The target is the plasmid stabilization system protein ParE, from an unclassified Imperialibacter.

Target sequence (possibly one domain of the protein): MTFEVVIKPDAERDISESAIWYEKKVTGLGRDFLDALETMFLRLETRPLIYQPRYKLVRMAKLKRFPFCVHFTIEKEKIIVHAVLHTKKSPRIWLKRQK

Starting nanobody, numbered sequentially along its chain: QVQLQESGGGLVQPGGSLRLSCAASGSSFRPLLQGWYRQPPGKQREWVATIIGTSFPLYADSVKGRFAISRDNAKNTVYLQMNDLKPEDTAVYYCNAIPGGKESWGQGTQVTVSS

A model of the two together, with the target as the first chain:
Amino acid sequence: MTFEVVIKPDAERDISESAIWYEKKVTGLGRDFLDALETMFLRLETRPLIYQPRYKLVRMAKLKRFPFCVHFTIEKEKIIVHAVLHTKKSPRIWLKRQK
Amino acid sequence: QVQLQESGGGLVQPGGSLRLSCAASGSSFRPLLQGWYRQPPGKQREWVATIIGTSFPLYADSVKGRFAISRDNAKNTVYLQMNDLKPEDTAVYYCNAIPGGKESWGQGTQVTVSS
């Protein structure tokens, strides 16, 4: 089964801000961050269930090489990405975004 | 699977401008990340620009201030406006989309900057 990854607007902003921040620190590092996300999204498209739910239906997948987690839910055949946050940030941040 | 088609390449004099287009089809979802890469003659493919969603662009240092990436969600098309073109910008330009798989590349469009 192959899932469709759907990125919510708040998660788009999370990704943009982090990629821009990394790119300003070191040329090319923002690009590396986006590559790590691409790899994670490909994995989620095929094997999202290996990431256990943490709060209710929300699952977390940590990126390699970067201290960021993808926060997502599975809805039918879709992977809904709600947030992409630094590993030290509380997952409750995206819960507030839902309302 | 996302299908991508680049267009808008051509021959232009140094200092000139071109606008490349990357039309996407074959998917019911909108890619988050779309980008442009180029392969100069005899060299490896290199990154040029990426847009996140519709409003968050990133650029390689070599093109900052000269190139602008944008996206029209209604047409599912990404544009690369290339200004102040230089001979070193000569390359085949490719677009890609993420999500959409690592093999989601177009066929490329040739840009030649020559006197």

All structures and binding effects described here are predicted by computation, not measured in a laboratory.

The first candidate combines Leu58Gln in CDR2 with Gly101Asn in CDR3 and is a poorer predicted binder than the starting design. Leu58 originally rests against the target's Glu23, and Gly101 only grazes its Leu42. With the two polar amides in place, the nanobody cannot be positioned reliably, and neither substitution can be blamed alone.

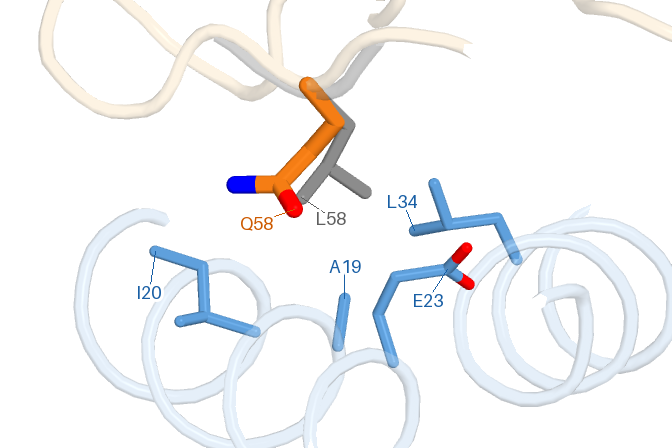
Leu58Gln is overlaid on the earlier pose near target Ala19, Ile20, Glu23 and Leu34, with the old side chain gray, the new one orange and target residues blue. Here and below, any dashes link polar atoms that lie close in one sampled model; some don't hold up in repeat predictions, and the text doesn't count them.

Phe56Ser, in CDR2, is neither a better nor a poorer predicted binder. The phenyl ring lies against the target's Ile20, whereas serine just brushes its Glu12 and Ser16, and the salt bridge from binder Arg30 to target Glu12 disappears. The contacts do not explain why these losses cost so little. The starting design is kept.

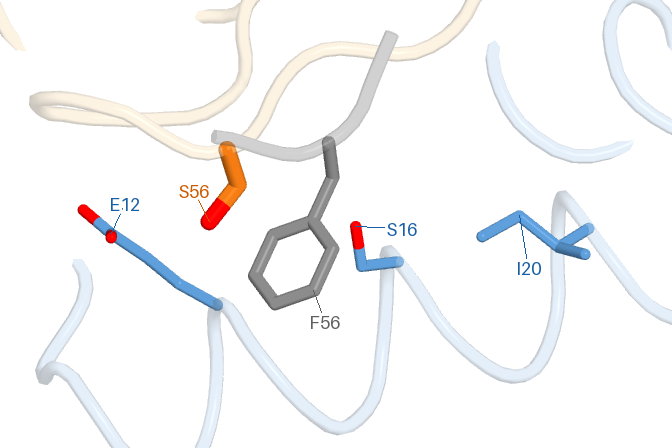
Phe56Ser is shown with target Glu12, Ser16 and Ile20.

Together, Leu32Asn, Gly53Asn, Pro99Phe and Gly101Leu make a poorer predicted binder, with no dependable placement. Leu32 in CDR1 normally contacts the target's Ile7, Glu12, Ile15 and Phe41, and Pro99 in CDR3 meets its Val5; the glycines make little or no contact. Asparagine seems ill suited to that largely hydrophobic patch, though the other substitutions could also be responsible.

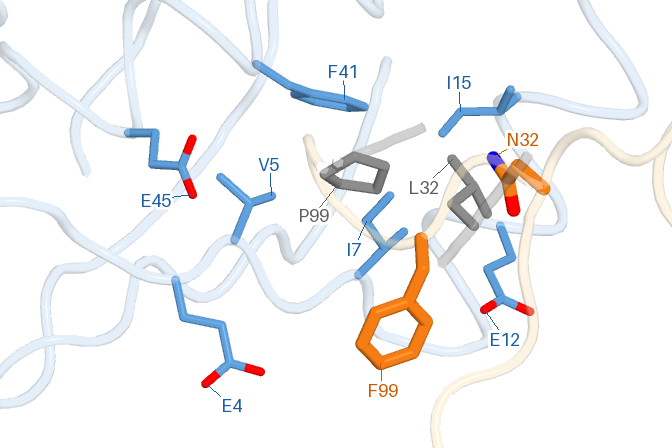
Leu32Asn and Pro99Phe are shown near target Val5, Ile7, Glu12, Ile15 and Phe41.

With Ile52Ala, the nanobody is a poorer predicted binder. This CDR2 isoleucine sits against the target's helical residues Ser16, Ala19 and Leu34, and the alanine version has no clear binding position. A lone methyl group probably fills too little of that space.

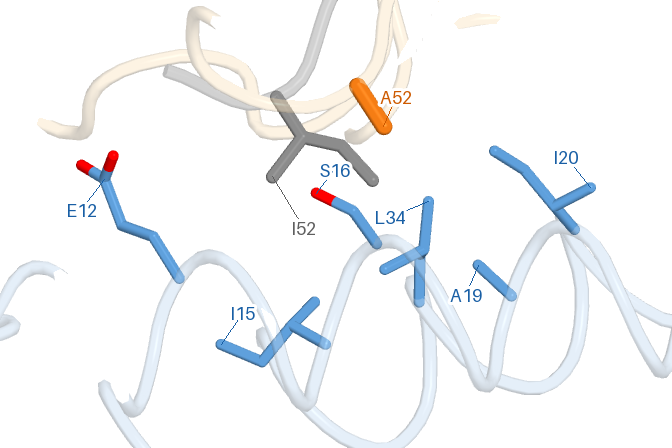
Ile52Ala is shown near target Ser16, Ala19, Ile20 and Leu34.

Leu33Pro, in CDR1, gives a better predicted binder and becomes the best design so far. Proline keeps leucine's contact with the target's Leu34, but the nanobody shifts. Its Ser28 gains a backbone hydrogen bond to target Glu4, its Leu58 reaches target Arg31, and its Pro99 reaches target Phe41, while framework Tyr37 loses its hydrogen bond to Arg31. The compact, rigid ring may help by reseating the loops.

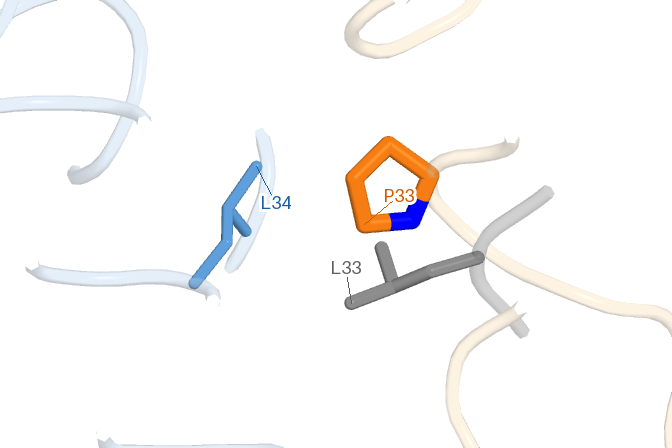
Leu33Pro is shown beside target Leu34.

Asn96His, at the base of CDR3, yields a far poorer predicted binder than the Pro33 design. Asn96 has no consistent contact with the target, yet the histidine version cannot be placed with confidence. The contacts offer no explanation, although a bulkier ring could disturb the loop's support.

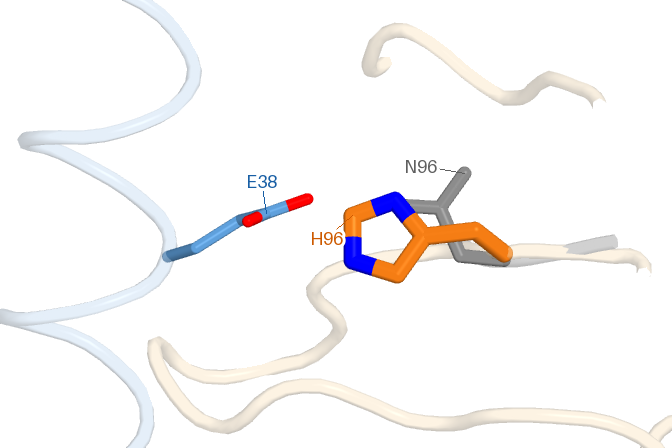
Asn96His is overlaid on the earlier pose near target Glu38.

The candidate carrying Ser28Val, Phe29Tyr, Ile52Pro and Gly101Thr is a far poorer predicted binder, and its position is uncertain. Beforehand, Ser28 hydrogen-bonds to the target's Glu4, Ile52 contacts its Ser16, Ala19, Ile20 and Leu34, and Phe29 and Gly101 merely skim it. Valine lacks serine's hydroxyl and proline constrains the CDR2 backbone, but these possible causes are not separated.

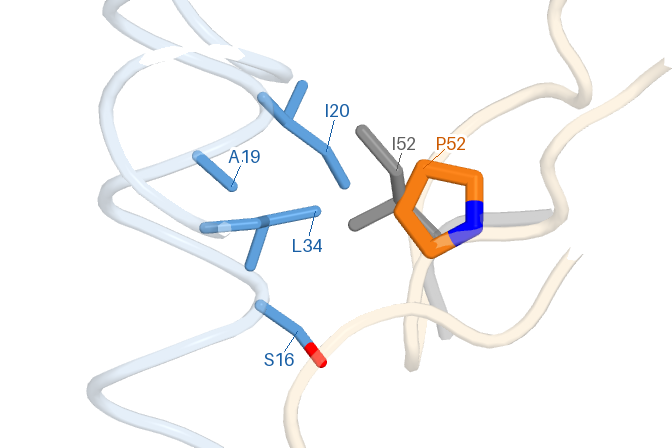
Ile52Pro is overlaid on the earlier pose near target Ser16, Ala19, Ile20 and Leu34.

A poorer predicted binder results from Ile52Val. Valine is just one carbon smaller than the isoleucine that meets target Ser16, Ala19, Ile20 and Leu34, but no reliable binding arrangement emerges. With its present neighbours, this position may need the longer reach.

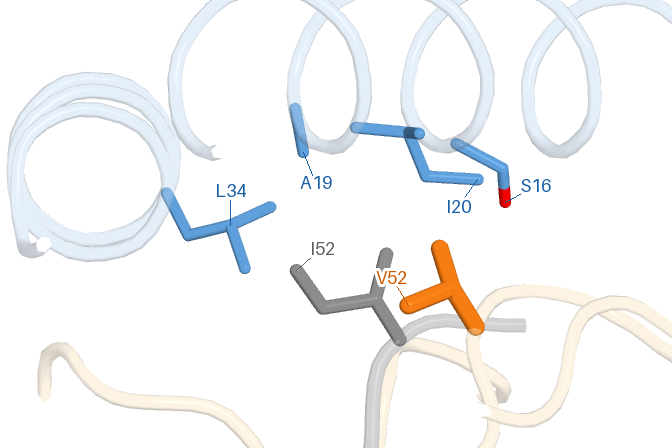
Ile52Val is shown with target Ser16, Ala19, Ile20 and Leu34.

Phe29Trp leaves predicted binding essentially unchanged. This CDR1 phenylalanine only brushes the target's Glu12, and tryptophan finds no lasting partner, while binder Ser28 loses its backbone hydrogen bond to target Glu4. The larger ring appears to add nothing at this peripheral site, and the Pro33 design remains the best so far.

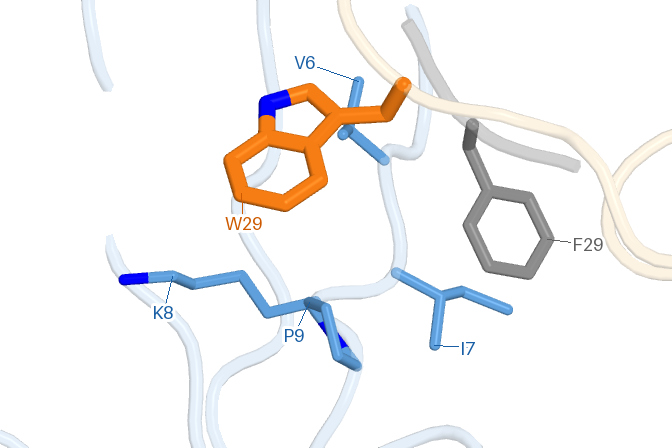
Phe29Trp is shown near target Val6, Ile7, Lys8 and Pro9, with the old binder laid onto the new pose.

Phe56Gly makes a far poorer predicted binder, without a trustworthy placement. In the best design so far, the ring covers the target's Ile20, Glu23 and Lys24. Serine was tolerated when phenylalanine contacted only Ile20, so the ring may matter more in the shifted pose, or glycine may make CDR2 too flexible.

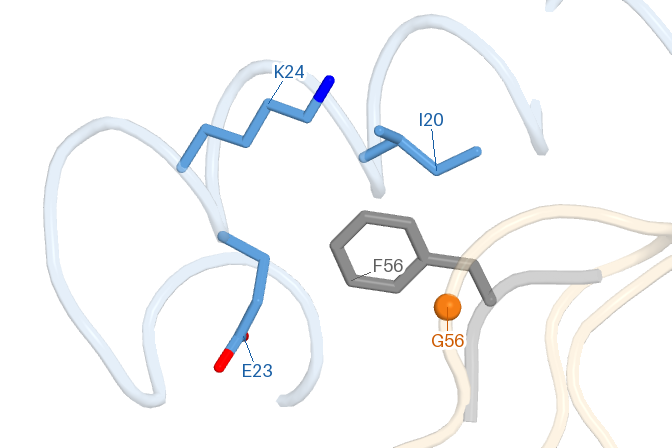
Phe56Gly is overlaid on the earlier pose near target Ile20, Glu23 and Lys24.

Pro99Glu produces a far poorer predicted binder. Proline nestles against the target's strand residues Val5 and Ile7 and its helical Phe41, and with glutamate the complex is left undefined. A charged group probably suits this nonpolar patch badly, and CDR3 also loses proline's rigidity.

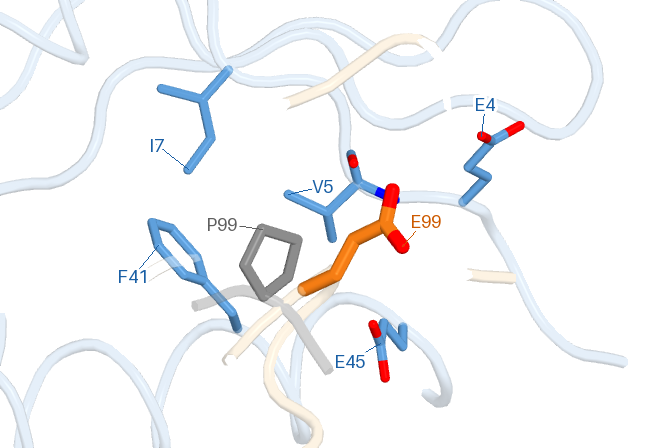
Pro99Glu is overlaid on the earlier pose near target Glu4, Val5, Ile7, Phe41 and Glu45.

Pairing Ile52Leu with Glu103Lys gives a better predicted binder, and both substitutions are carried forward. Leucine keeps target Ala19 and Ile20 but trades Ser16 and Leu34 for Glu23. In CDR3, Glu103 has no steady partner, whereas lysine lies along the target's Leu42 and forms a salt bridge with its Glu45. Binder Gly100 gains a backbone hydrogen bond to target Glu38 and binder Phe29 meets target Val6, though the Ser28 backbone bond is lost. The charge reversal plausibly suits this acidic helix, but its effect is not isolated.

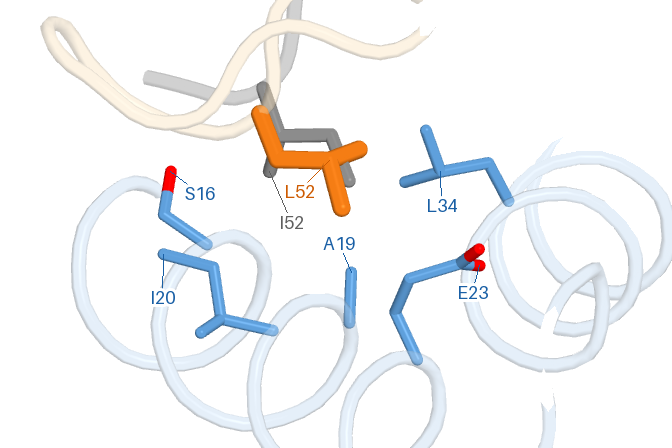
Ile52Leu is shown with target Ser16, Ala19, Ile20, Glu23 and Leu34.

Leu52Val, Thr54Leu, Leu58Met and Gly101Ala together form a better predicted binder than the Leu52/Lys103 design and become the best design so far. Valine contacts target Ser16 and Ile20, giving up Ala19 and Glu23. Flexible Met58 keeps leucine's contacts with target Glu23 and Arg31 and adds Ala19 and Gly30. Position 54 still has no regular contact, and Ala101 retains the backbone hydrogen bond to target Glu38.

Elsewhere, binder Leu32 gains target Ile7 and binder Pro33 gains target Ile15 and Leu34, while Phe29 leaves Val6. Valine at 52 was unfavorable earlier, so methionine may be covering space it leaves open, though no single substitution can take the credit.

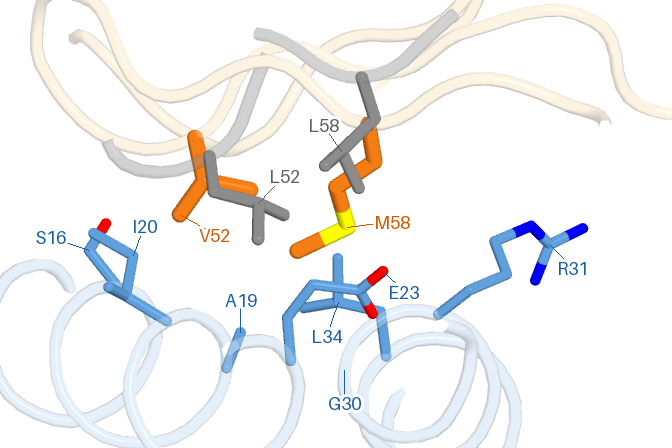
Leu52Val and Leu58Met are shown near target Ser16, Ala19, Ile20, Glu23, Gly30 and Arg31.

Combining Phe56Trp, Ile98Val, Gly100Ser and Ala101Arg results in a far poorer predicted binder. Tryptophan keeps target Ile20 and Lys24 but loses Glu23, and Val98 keeps target Leu34 but loses Phe41. Ser100 still hydrogen-bonds to target Glu38, whereas Arg101 leaves that residue to bond with the target's Val5 backbone and lie against Val5 and Ile7. The pose shifts, binder Pro99 moves from those strand residues to target Leu37 and Glu38, and binder Lys102 loses its salt bridge to target Asp35. This rearrangement of CDR3 may outweigh the new contacts.

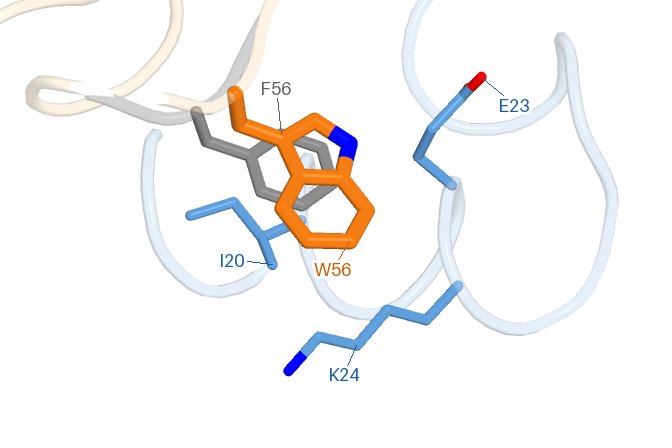
Phe56Trp is shown with target Ile20, Glu23 and Lys24.

The Pro33Trp candidate is a far poorer predicted binder. Tryptophan keeps proline's contacts with target Ile15 and Leu34 and adds Phe41, while binder Leu32 gains Ile15. But the nanobody moves, separating its Val52 from target Ile20, its Phe56 from Lys24 and its Ile98 from Leu34. The bulky ring seems to gain local contact at the expense of the wider fit.

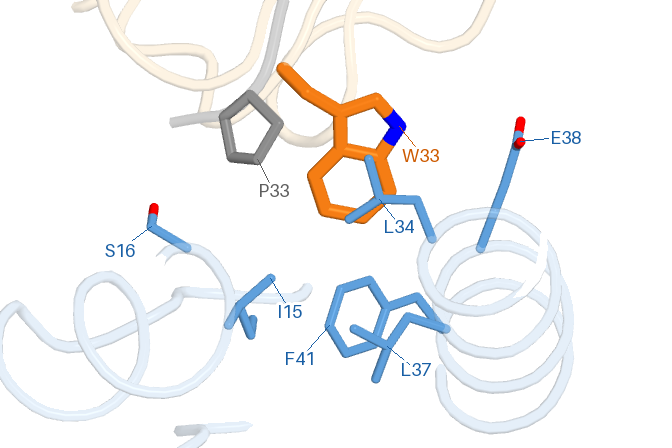
Pro33Trp is shown near target Ile15, Leu34 and Phe41.

Phe56Gly, now made in the Val52/Met58 design, is a far poorer predicted binder. The ring's contacts with target Ile20, Glu23 and Lys24 again give way to an unresolved complex, suggesting that the intervening substitutions cannot compensate for glycine here.

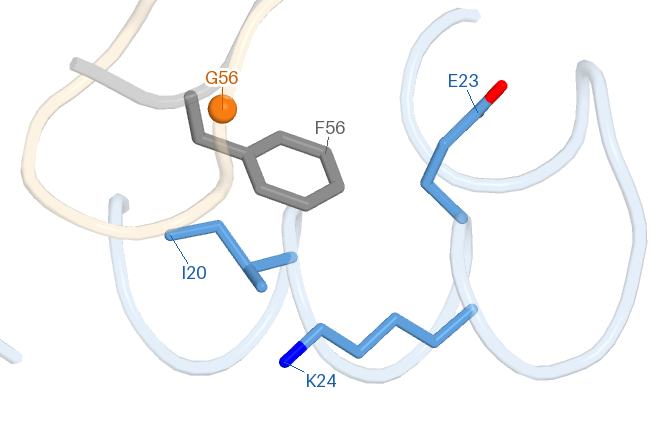
Phe56Gly is overlaid on the preceding best pose near target Ile20, Glu23 and Lys24.

Gly53Ser, in CDR2, leads to a far poorer predicted binder. Glycine lightly touches target Ser16, and serine lightly touches Ile20. Farther away, binder Leu32 loses target Ile7 and binder Lys102 loses target Thr39. These modest changes hardly explain so large a drop; the loop may need glycine's small size or backbone freedom.

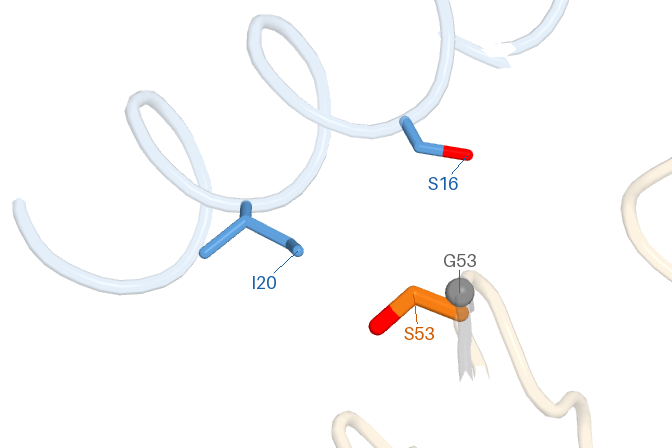
Gly53Ser is shown with target Ser16 and Ile20.

Pro33Trp with Pro57Thr gives a far poorer predicted binder. Tryptophan keeps target Leu34 and exchanges Ile15 for Leu37, Glu38 and Phe41, while neither residue at 57 holds a contact. In the shifted pose, binder Leu32 gains target Ile15 and binder Lys103 forms a salt bridge with Glu38, but binder Val52, Phe56 and Met58 lose target Ile20, Lys24 and Gly30, respectively. As with tryptophan alone, the extra bulk appears to pull CDR2 out of place.

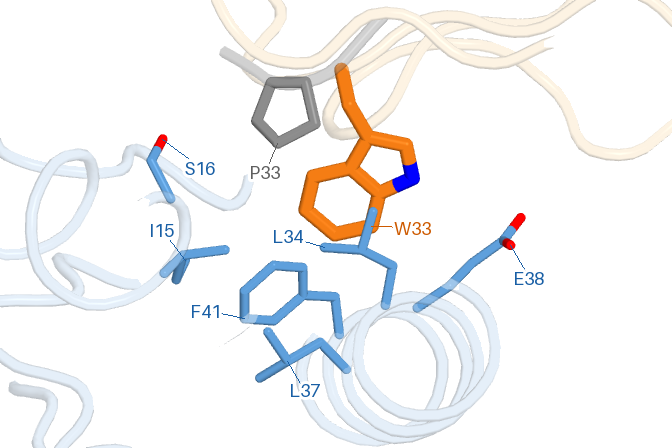
Pro33Trp is shown near target Ile15, Leu34, Leu37, Glu38 and Phe41.

The best design overall differs from the start by Leu33Pro, Ile52Val, Thr54Leu, Leu58Met, Gly101Ala and Glu103Lys. It is a far better predicted binder than the starting nanobody, with moderate confidence in its modelled interface.

Final sequence: QVQLQESGGGLVQPGGSLRLSCAASGSSFRPLPQGWYRQPPGKQREWVATIVGLSFPMYADSVKGRFAISRDNAKNTVYLQMNDLKPEDTAVYYCNAIPGAKKSWGQGTQVTVSS

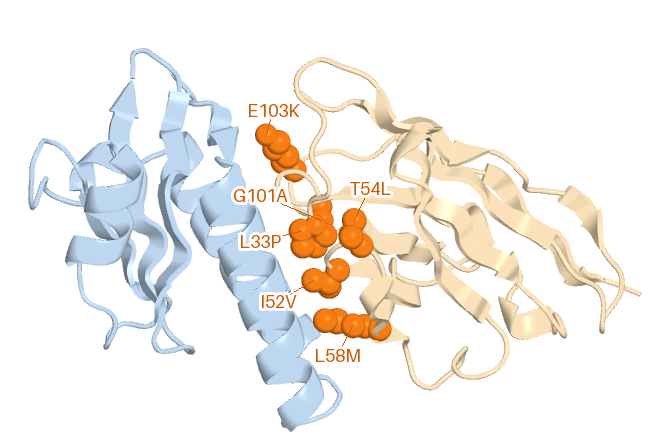
The whole final complex is shown with the target pale blue, the binder pale orange and the side chains that differ from the start as orange spheres.

For this target, the predictions favor a closely fitting nonpolar centre. Binder Leu32, compact Pro33, Ile98 and Pro99 cover the patch formed by target Val5, Ile7, Ile15, Leu34 and Phe41. In CDR2, they favor an aliphatic residue at 52 matched to its neighbours, glycine at 53 and phenylalanine at 56, facing the target helix from Ser16 to Lys24. Met58 extends this surface to target Gly30 and Arg31, and framework Trp47 also meets Arg31.

Around that centre, the favored design offers positive charges to the target's acidic residues: Arg30 to Glu12, Lys102 to Asp35 and Lys103 to Glu45. Small binder residues at 100 and 101 present their backbone to target Glu38, though these polar features are not tested individually. The predictions argue against tryptophan at binder position 33, alanine at 52, serine at 53, glycine at 56, histidine at 96 and glutamate at 99, and against extra bulk that wins local contacts while displacing the other loops.